# Nanobody edits at the surface of a bacterial phosphatidylethanolamine-binding protein

Target, a bacterial phosphatidylethanolamine-binding protein (possibly one domain of it): MFTINSPAVADGGELPEKYAEKNLVSPPLTWSNVPEGTKSLALAMTDPDLPEAFNFPRVFAHWLVYNISPDLQELPEGASPGRMPKGTEELNSDFVLFGSEAHKNHYAGPWPPDRSHRYVFTLYALKVEHLEIEGNADFVEFAKQVLPVTIDTTSLCVRYGPAGSPLPG

Starting nanobody: QVQLQESGGGLVQAGGSLRLSCAVSGITADDYRGYWYRQAPGKQRELVAIILDTDGTFYADSAKGRFTISRDNTKNTVYLQMDNLKPEDTAVYYCNANRGRRQYWGQGTQVTVSS

Computed backbone of the complex, before any changes:
Amino acid sequence: MFTINSPAVADGGELPEKYAEKNLVSPPLTWSNVPEGTKSLALAMTDPDLPEAFNFPRVFAHWLVYNISPDLQELPEGASPGRMPKGTEELNSDFVLFGSEAHKNHYAGPWPPDRSHRYVFTLYALKVEHLEIEGNADFVEFAKQVLPVTIDTTSLCVRYGPAGSPLPG
Amino acid sequence: QVQLQESGGGLVQAGGSLRLSCAVSGITADDYRGYWYRQAPGKQRELVAIILDTDGTFYADSAKGRFTISRDNTKNTVYLQMDNLKPEDTAVYYCNANRGRRQYWGQGTQVTVSS
């Protein structure tokens, strides 16, 4: 079965603070059983739990990655920013849409203001070797490029929230 | 040690403007995310606006286009400029600073918008 995991956090678990907030350190990710025919991988980290009352995207993207070599079985801790494997590309997080220039082209960790949110890492196995995506593309454009060429996906769901917020049950 | 003090509330006519201030001490200006919440009588406290430590901003739908959150790093003060005020904006407004997994609250300032 195509699976993605993290040595730092179990599925449904709480993401360690070192990967959150001001800390620009992507978590370590590992995966296995990449489908036959896969020629590259893409990865998105998204928050689906933003309040409807805000002018947010319905799905808020924290990390968008593509052109990952099909021969890789991991992204090591801290690969983003600045230490991604050769050939791997990153797009802006959705923070850039709201004026945060400091979040261009790399991982942006969880920092929900109200309660514990889900953060979903989705790994896409792609049947193409290479994608050309504009560097300022948002999640909608990322998905338009990635989904039509996706063989299979796997996901890891983690949670993060303010101190005293219980972990999801 | 981290303390937040709101000011600038008061009574204003519908269509008017107010500027709320939140003086922050015990934490440096670039080390926290700033928030404005409000709570009307009989309602749950709601988040109105966010300013990131990187100065990106987010607004509730009810505030978008009328309210502006900002920060003066020299004075370590977070502001909420409220324009075109409506009676439904009447509430106690609370400032909140968030660093790490900690949130710090002010005491609140009353805003009353008369028709």
């Amino acid at each position: 079965m195509f699976t993605i995991n993290s040595p730092a956090v179990a599925d449904g678990g709480e993401l360690p603070e070192k990967y959150a907030e001001k800390n620009l350190v992507s978590p370590p990710l590992t995966w296995s059983n990449v489908p036959e025919g896969t020629k590259s991988l893409a990865l998105a980290m998204t928050d689906p739990d933003l309040p409807e009352a805000f002018n947010f995207p319905r799905v808020f993207a924290h990390w968008l990655v593509y052109n990952i070599s099909p021969d890789l079985q991991e992204l090591p801790e801290g690969a983003s920013p600045g230490r991604m494997p050769k050939g791997t590309e990153e797009l802006n997080s959705d923070f850039v849409l709201f004026g945060s220039e400091a979040h261009k082209n790399h991982y942006a960790g969880p920092w929900p203001p109200d309660r514990s949110h889900r953060y979903v890492f989705t790994l896409y196995a792609l049947k193409v070797e290479h994608l050309e995506i504009e560097g300022n593309a948002d999640f909608v454009e990322f998905a338009k490029q990635v989904l039509p060429v996706t063989i299979d996906t796997t996901s890891l769901c983690v949670r993060y929230g303010p101190a005293g917020s219980p972990l999801p049950g | 040690q981290v303390q937040l003090q709101e000011s600038g509330g008061g009574l204003v006519q519908a269509g008017g403007s107010l500027r709320l201030s939140c003086a922050v001490s015990g934490i440096t200006a670039d080390d926290y995310r700033g928030y404005w919440y409000r709570q009307a009588p009989g309602k749950q406290r709601e988040l109105v606006a966010i300013i990131l430590d990187t100065d990106g901003t987010f607004y509730a739908d009810s505030a978008k286009g009328r309210f502006t959150i900002s920060r003066d790093n020299t004075k370590n003060t977070v502001y909420l400029q409220m324009d075109n005020l409506k009676p439904e904006d009447t509430a106690v407004y609370y400032c909140n600073a968030n660093r790490g997994r900690r949130q710090y609250w002010g005491q609140g300032t009353q805003v009353t918008v008369s028709s």

The site is mostly loops. The nanobody's CDR2 loop and nearby framework cover a group of target phenylalanines that includes Phe54, Phe95 and Phe98. CDR1 and CDR3 meet the target's Lys22, Trp111 and Pro113, and CDR3 extends to an acidic patch formed by the target's Glu14, Glu17 and Glu21.

All structures and changes in binding described here come from computation, not experiment. Residues are numbered sequentially along each chain, without an antibody numbering scheme. Each design is made from the best design so far and compared with it.

## Contacts with the target's Phe95, Trp111 and Phe98

The first design changes the binder's Leu52 to Phe, at a CDR2 position that rests against the target's Phe95. Predicted affinity decreases. The complex cannot be modelled with confidence, so the new contacts are unknown, but a rigid ring may fit this space less well than leucine.

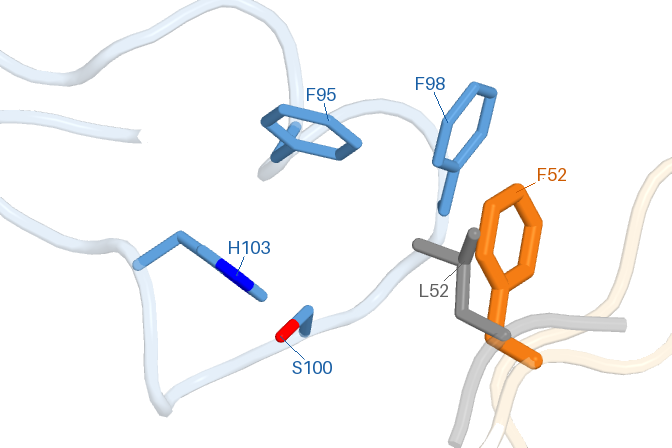
Leu52 to Phe near the target's Phe95, Phe98, Ser100 and His103, with the old side chain in gray, the new one in orange and target residues in blue. In every panel, a dashed line is a polar contact in that particular model; some don't hold up in repeat predictions, and the text doesn't count them.

In CDR3, the binder's Asn98 lies against the target's Trp111 and hydrogen-bonds to it. Changing Asn98 to Ile lowers predicted affinity, again without a reliable binding arrangement. Isoleucine's side chain cannot form that bond, and its branched shape may be awkward so close to the tryptophan.

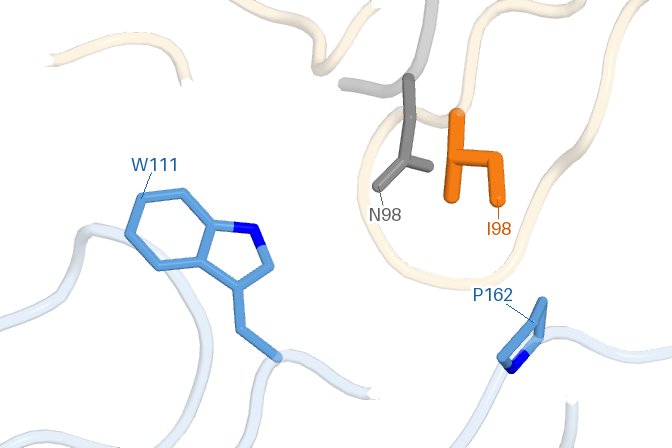
Asn98 to Ile, with the target's Trp111 and Pro162.

The next edit is Thr57 to Pro, at a binder residue whose backbone hydrogen-bonds to the backbone of the target's Phe98. The result is a decrease in predicted affinity. The placement of the binder becomes uncertain. Proline lacks a backbone NH and restricts the chain's shape, either of which could disrupt this pairing. The starting sequence remains the best design so far.

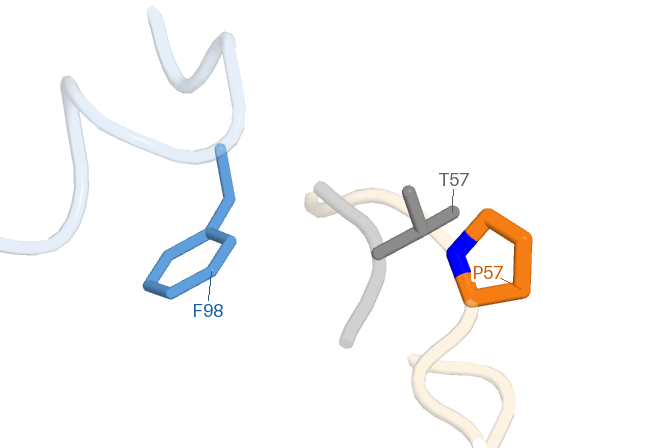
Thr57 to Pro beside the target's Phe98.

## The loops around the target's Glu21, Lys22 and Trp111

The binder's Arg99, in CDR3, only grazes the target's Glu21 and Trp111. With Arg99 to Tyr, predicted affinity increases sharply, and the edit is carried forward. The tyrosine itself makes only faint contact with Glu21. Elsewhere, the binder's Arg33 gains packing on the target's Phe95, and its Asn98 and Arg101 gain hydrogen bonds to the target's Pro112 and Glu21, respectively, while some other packing is lost. The benefit may be indirect, arising from how CDR3 sits.

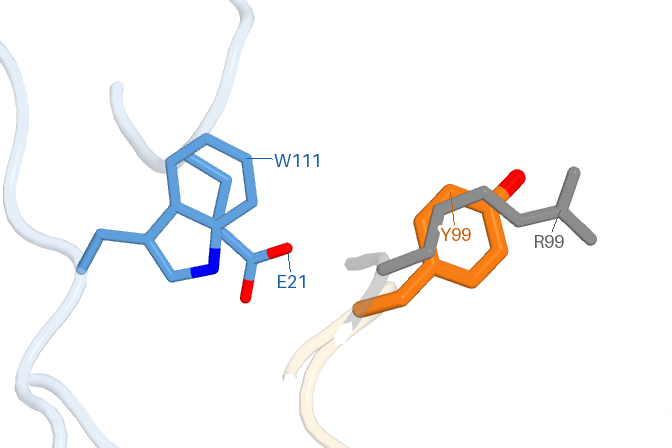
Arg99 to Tyr, with the target's Glu21 and Trp111.

Two binder edits follow together, Tyr32 to Val and Gly56 to Arg. Tyr32 lightly touches the target's Trp111, and Gly56 skims the target's Phe98 and Gly99. Predicted affinity decreases steeply. No dependable model of the complex emerges. Removing the ring could unsettle CDR1, or arginine could crowd the CDR2 turn, but the pair does not show which edit matters.

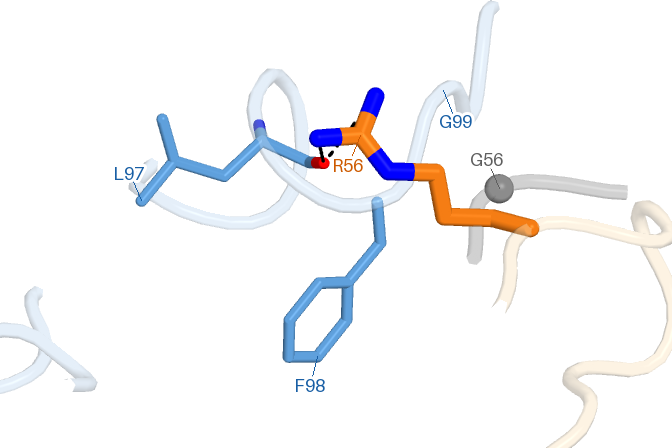
Gly56 to Arg near the target's Leu97, Phe98 and Gly99.

Another design combines Asn98 to Gly with Gly100 to Arg in CDR3. The binder's Asn98 hydrogen-bonds to the target's Trp111 and Pro112, and its Gly100 bonds through the backbone to the target's Glu21. Predicted affinity increases, and both edits are kept. Gly98 retains little contact with Trp111, whereas Arg100 preserves the backbone bond and adds a salt bridge to the target's Glu17. A positive charge suits this acidic patch, and glycine may let the loop adjust, although their contributions cannot be separated. Evidently the asparagine's hydrogen bonds are dispensable in this combination.

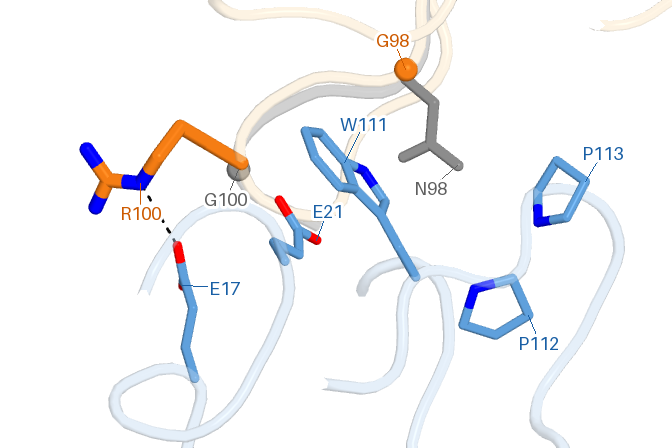
Asn98 to Gly and Gly100 to Arg, with the target's Glu17, Glu21, Trp111, Pro112 and Pro113.

The binder's Asp31 now leans on the target's Lys22, and its Leu52 on the target's Phe95. Pairing Asp31 to Gln with Leu52 to Ala produces a large decrease in predicted affinity. Gln31 only brushes Lys22 and Trp111, and Ala52 has no consistent contact. The backbone bond from the binder's Thr57 to the target's Phe98 also disappears, along with some nearby packing. Alanine may be too small to hold CDR2 in place, though the loss of negative charge beside Lys22 could also contribute.

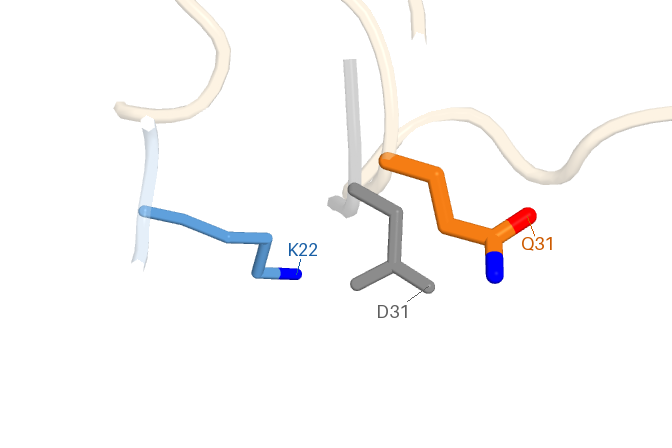
Asp31 to Gln beside the target's Lys22.

The following edit, Tyr99 to Arg, restores the binder's original residue where tyrosine makes slight contact with the target's Glu21 and Trp111. Predicted affinity falls sharply. Arginine touches the same residues just as lightly, so direct contacts do not explain the difference. The preference for tyrosine holds with either version of the neighbouring CDR3 residues, and Tyr99 stays.

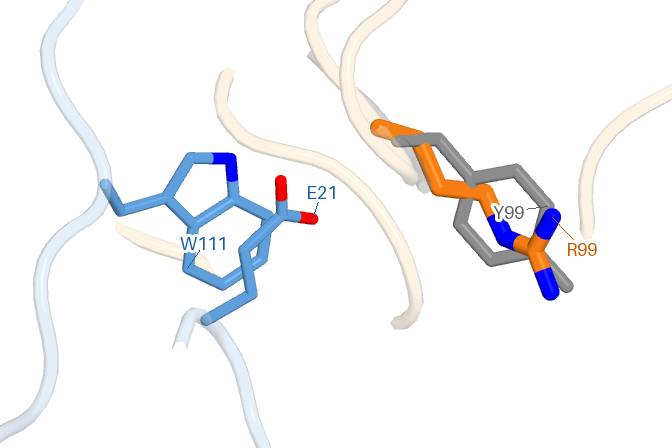
Tyr99 to Arg, with the target's Glu21 and Trp111.

## The phenylalanine cluster and Trp111

The binder's Phe58, in CDR2, nestles among the target's Phe54, Phe56, Phe60, Phe95 and Phe98. Changing Phe58 to Gly gives a large increase in predicted affinity, and this becomes the best design so far. Glycine scarcely reaches the target's Phe54 and Phe98, but the binder's Ile50 and Leu52 now both pack against that Phe98. A salt bridge from the binder's Asp53 to the target's Lys22 is lost. One interpretation is that the ring crowded the cluster and that its removal lets the aliphatic side chains settle in. Extensive contact need not mean a good fit.

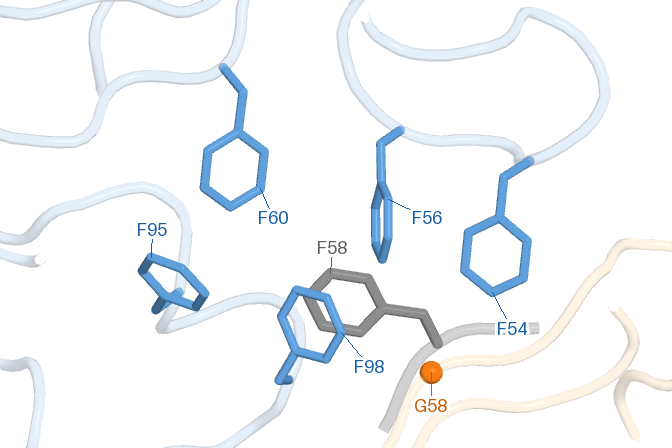
Phe58 to Gly among the target's Phe54, Phe56, Phe60, Phe95 and Phe98.

Next come Arg33 to Lys and Leu52 to Ile. The binder's Arg33 lies against the target's Phe95 and Trp111, and its Leu52 against the target's Phe95 and Phe98. Together, the edits decrease predicted affinity. Lys33 packs on Trp111 and hydrogen-bonds to its backbone, but neither new residue packs on Phe95, and Ile52 only grazes the target's Ser100 and His103. The binder's Thr54 also loses its hold on those two residues. Both edits preserve chemical class, which suggests that shape matters at one or both positions.

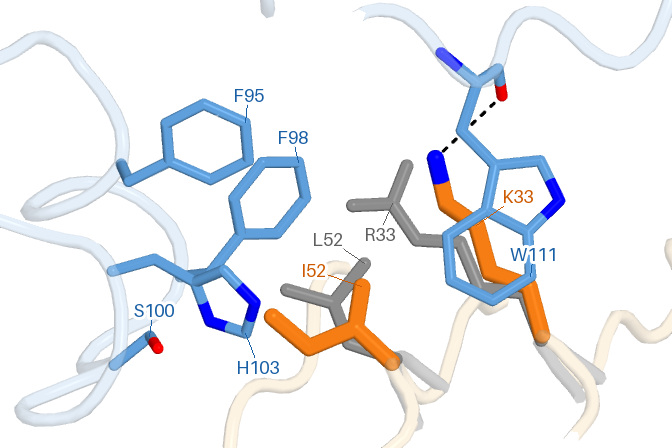
Leu52 to Ile and Arg33 to Lys, with the target's Phe95, Phe98, Ser100, His103 and Trp111.

The edit Tyr32 to Phe removes a hydroxyl from a binder residue in marginal contact with the target's Trp111. Predicted affinity is essentially unchanged. Phenylalanine makes the same light contact, so the hydroxyl appears to contribute little. The edit is not retained.

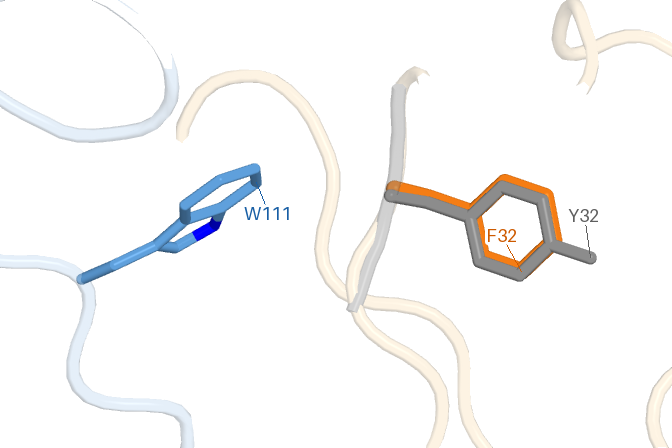
Tyr32 to Phe near the target's Trp111.

## The acidic patch and the hydrophobic face

One design pairs Asp30 to Trp with Arg101 to Asn. The binder's Asp30 hydrogen-bonds through its backbone to the target's Lys22. Its Arg101 forms a salt bridge with the target's Glu14, packs on Tyr160 and Ala163, and hydrogen-bonds to Glu21, Gly161 and Ala163. Predicted affinity decreases greatly. Trp30 hardly reaches Lys22, while Asn101 keeps the links to Glu21, Tyr160 and Gly161 but loses Glu14 and Ala163. Either set of losses could be responsible, despite new hydrogen bonds to the target's Trp111 and Pro113.

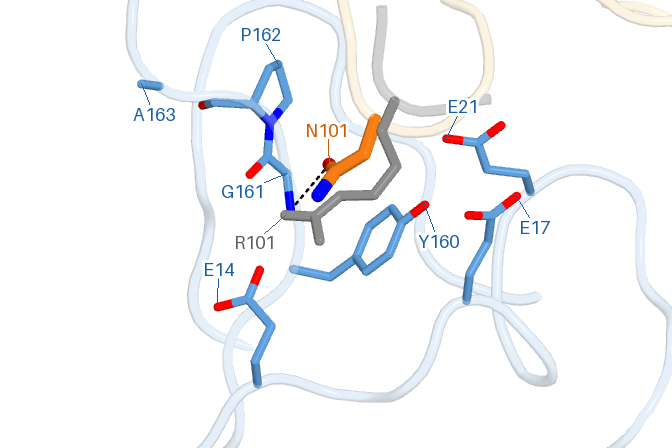
Arg101 to Asn, with target residues including Glu14, Glu21, Tyr160, Gly161 and Ala163.

The binder's Leu52, resting on the target's Phe95 and Phe98, is the site of the next edit, Leu52 to Lys. A large drop in predicted affinity follows, and the complex cannot be modelled reliably. Placing a charge against these nonpolar rings is probably costly. Taken with the other substitutions here, this suggests a need for a hydrophobic side chain of leucine's size and shape.

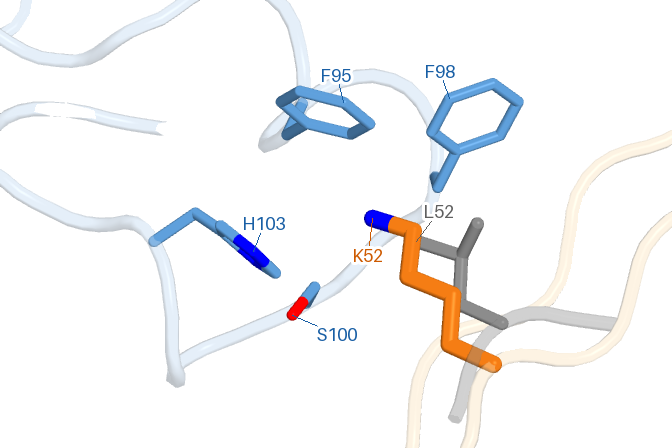
Leu52 to Lys near the target's Phe95, Phe98, Ser100 and His103.

Arg101 to Asn is then made alone, replacing the binder side chain that spans the target's Glu14, Tyr160 and Ala163. Predicted affinity decreases sharply. The contacts with Glu14 and Ala163 again vanish, probably because asparagine is short and uncharged. This edit is therefore sufficient for a large loss, and the effect of Trp30 in the earlier pair remains unknown.

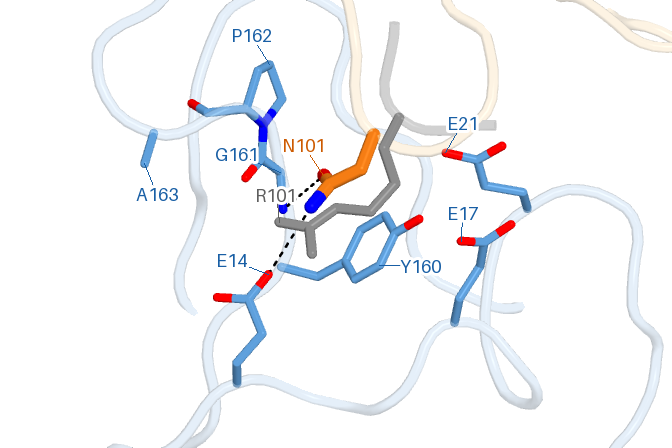
Arg101 to Asn, shown with the target's Glu14, Glu17, Glu21, Tyr160 and Ala163.

In CDR1, the binder's Asp31 now sits at the fringe of the target's Lys22 and Trp111. Asp31 to Glu leaves predicted affinity about level. The longer acid touches both just as lightly, consistent with a peripheral position, and aspartate is kept.

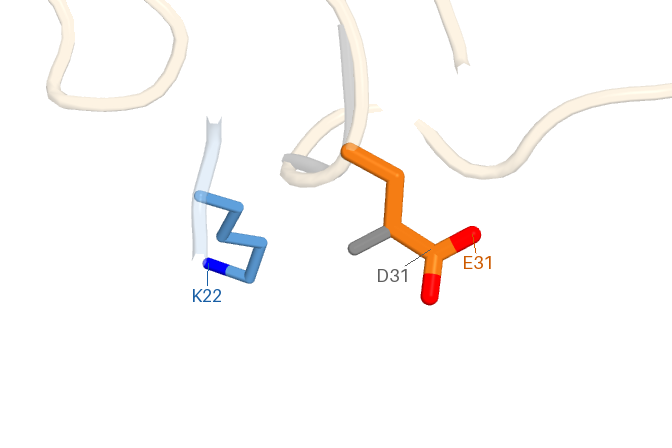
Asp31 to Glu beside the target's Lys22.

The edit Arg101 to Glu reverses the charge of the binder residue paired with the target's Glu14. There is a large decrease in predicted affinity. Glu101 keeps contacts with the target's Glu21, Tyr160 and Gly161, but loses Ala163 and brings a negative charge close to Glu14. Repulsion may contribute, but neutral asparagine also fares badly, so the shared cause is more likely the loss of arginine's reach and positive charge.

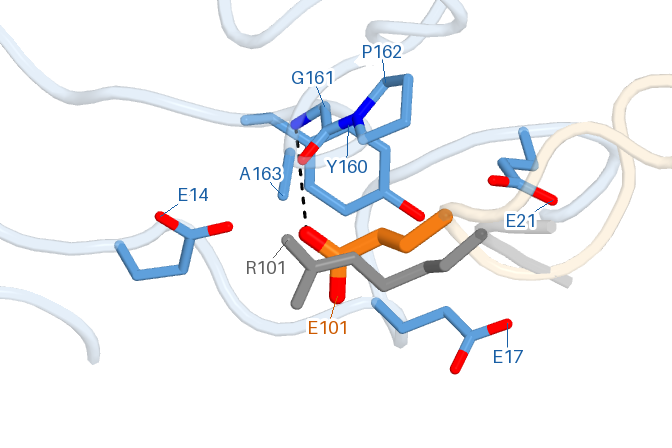
Arg101 to Glu, with target residues including Glu14, Glu21, Tyr160, Gly161 and Ala163.

The binder's Arg33 packs against the target's Phe95 and Trp111. With Arg33 to Trp, predicted affinity decreases substantially. Tryptophan packs on the same two residues, so the contacts offer no clear explanation. Arginine's flexible stem and flat, charged tip may suit these rings better than either a bulky indole or the lysine tried earlier in a pair.

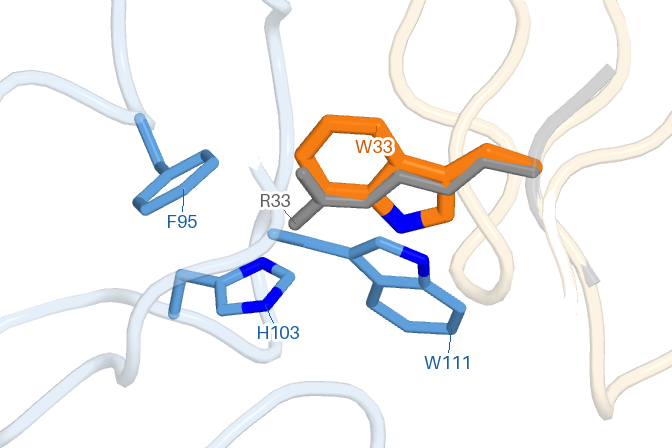
Arg33 to Trp, with the target's Phe95, His103 and Trp111.

A further design combines Asp31 to Trp with Ile50 to Leu. The binder's Asp31 brushes the target's Lys22 and Trp111, and its Ile50 rests on the target's Phe54 and Phe98. Predicted affinity holds roughly steady. Trp31 packs on Lys22, Leu50 keeps both phenylalanine contacts, and the binder's Asp53 regains its salt bridge to Lys22. Both positions may be tolerant, although opposing effects could cancel. Neither edit is carried forward.

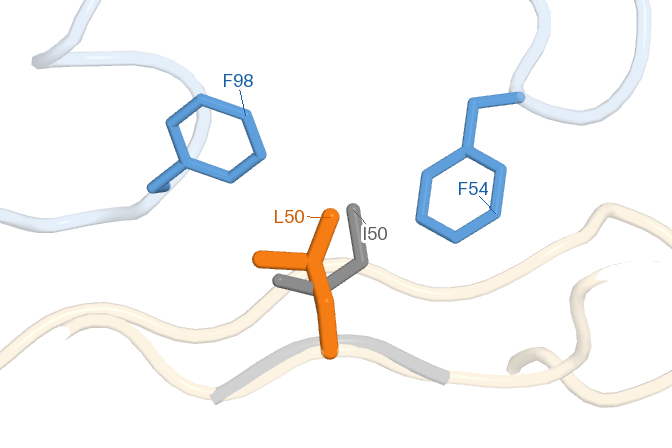
Ile50 to Leu against the target's Phe54 and Phe98.

## The complex as a whole

The best design overall carries Phe58 to Gly, Asn98 to Gly, Arg99 to Tyr and Gly100 to Arg. Its predicted affinity is far higher than that of the starting nanobody, and its interface is modelled with confidence.

Final nanobody: QVQLQESGGGLVQAGGSLRLSCAVSGITADDYRGYWYRQAPGKQRELVAIILDTDGTGYADSAKGRFTISRDNTKNTVYLQMDNLKPEDTAVYYCNAGYRRRQYWGQGTQVTVSS

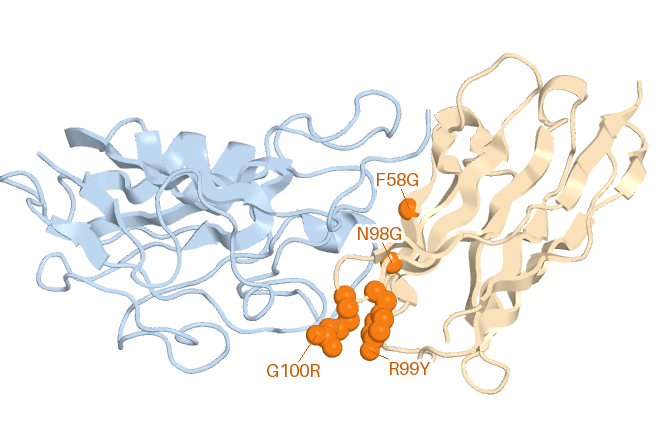
The whole final complex, with the target in pale blue, the binder in pale orange and side chains that differ from the start as orange spheres.

## What the target asks of a binder

At the target's phenylalanine cluster, the predictions favor moderate aliphatic side chains with room to fit: leucine at binder position 52, isoleucine or possibly leucine at 50, and glycine rather than phenylalanine at 58. They also favor keeping the binder's Thr57, whose backbone pairs with the target's Phe98, and its Arg33, which lies against the target's Phe95 and Trp111.

At the acidic patch, they favor long, positive side chains. The evidence is strongest for the binder's Arg101, which bridges to the target's Glu14. Its Arg100 reaches the target's Glu17, but is supported only together with Gly98. Between these two, tyrosine is strongly preferred to arginine at binder position 99 despite little direct contact. Binder position 31 appears more permissive, and position 32 accepts phenylalanine as well as tyrosine.

The predictions argue against phenylalanine or lysine at binder position 52, proline at 57, isoleucine at 98, tryptophan at 33, and a short neutral or acidic side chain at 101.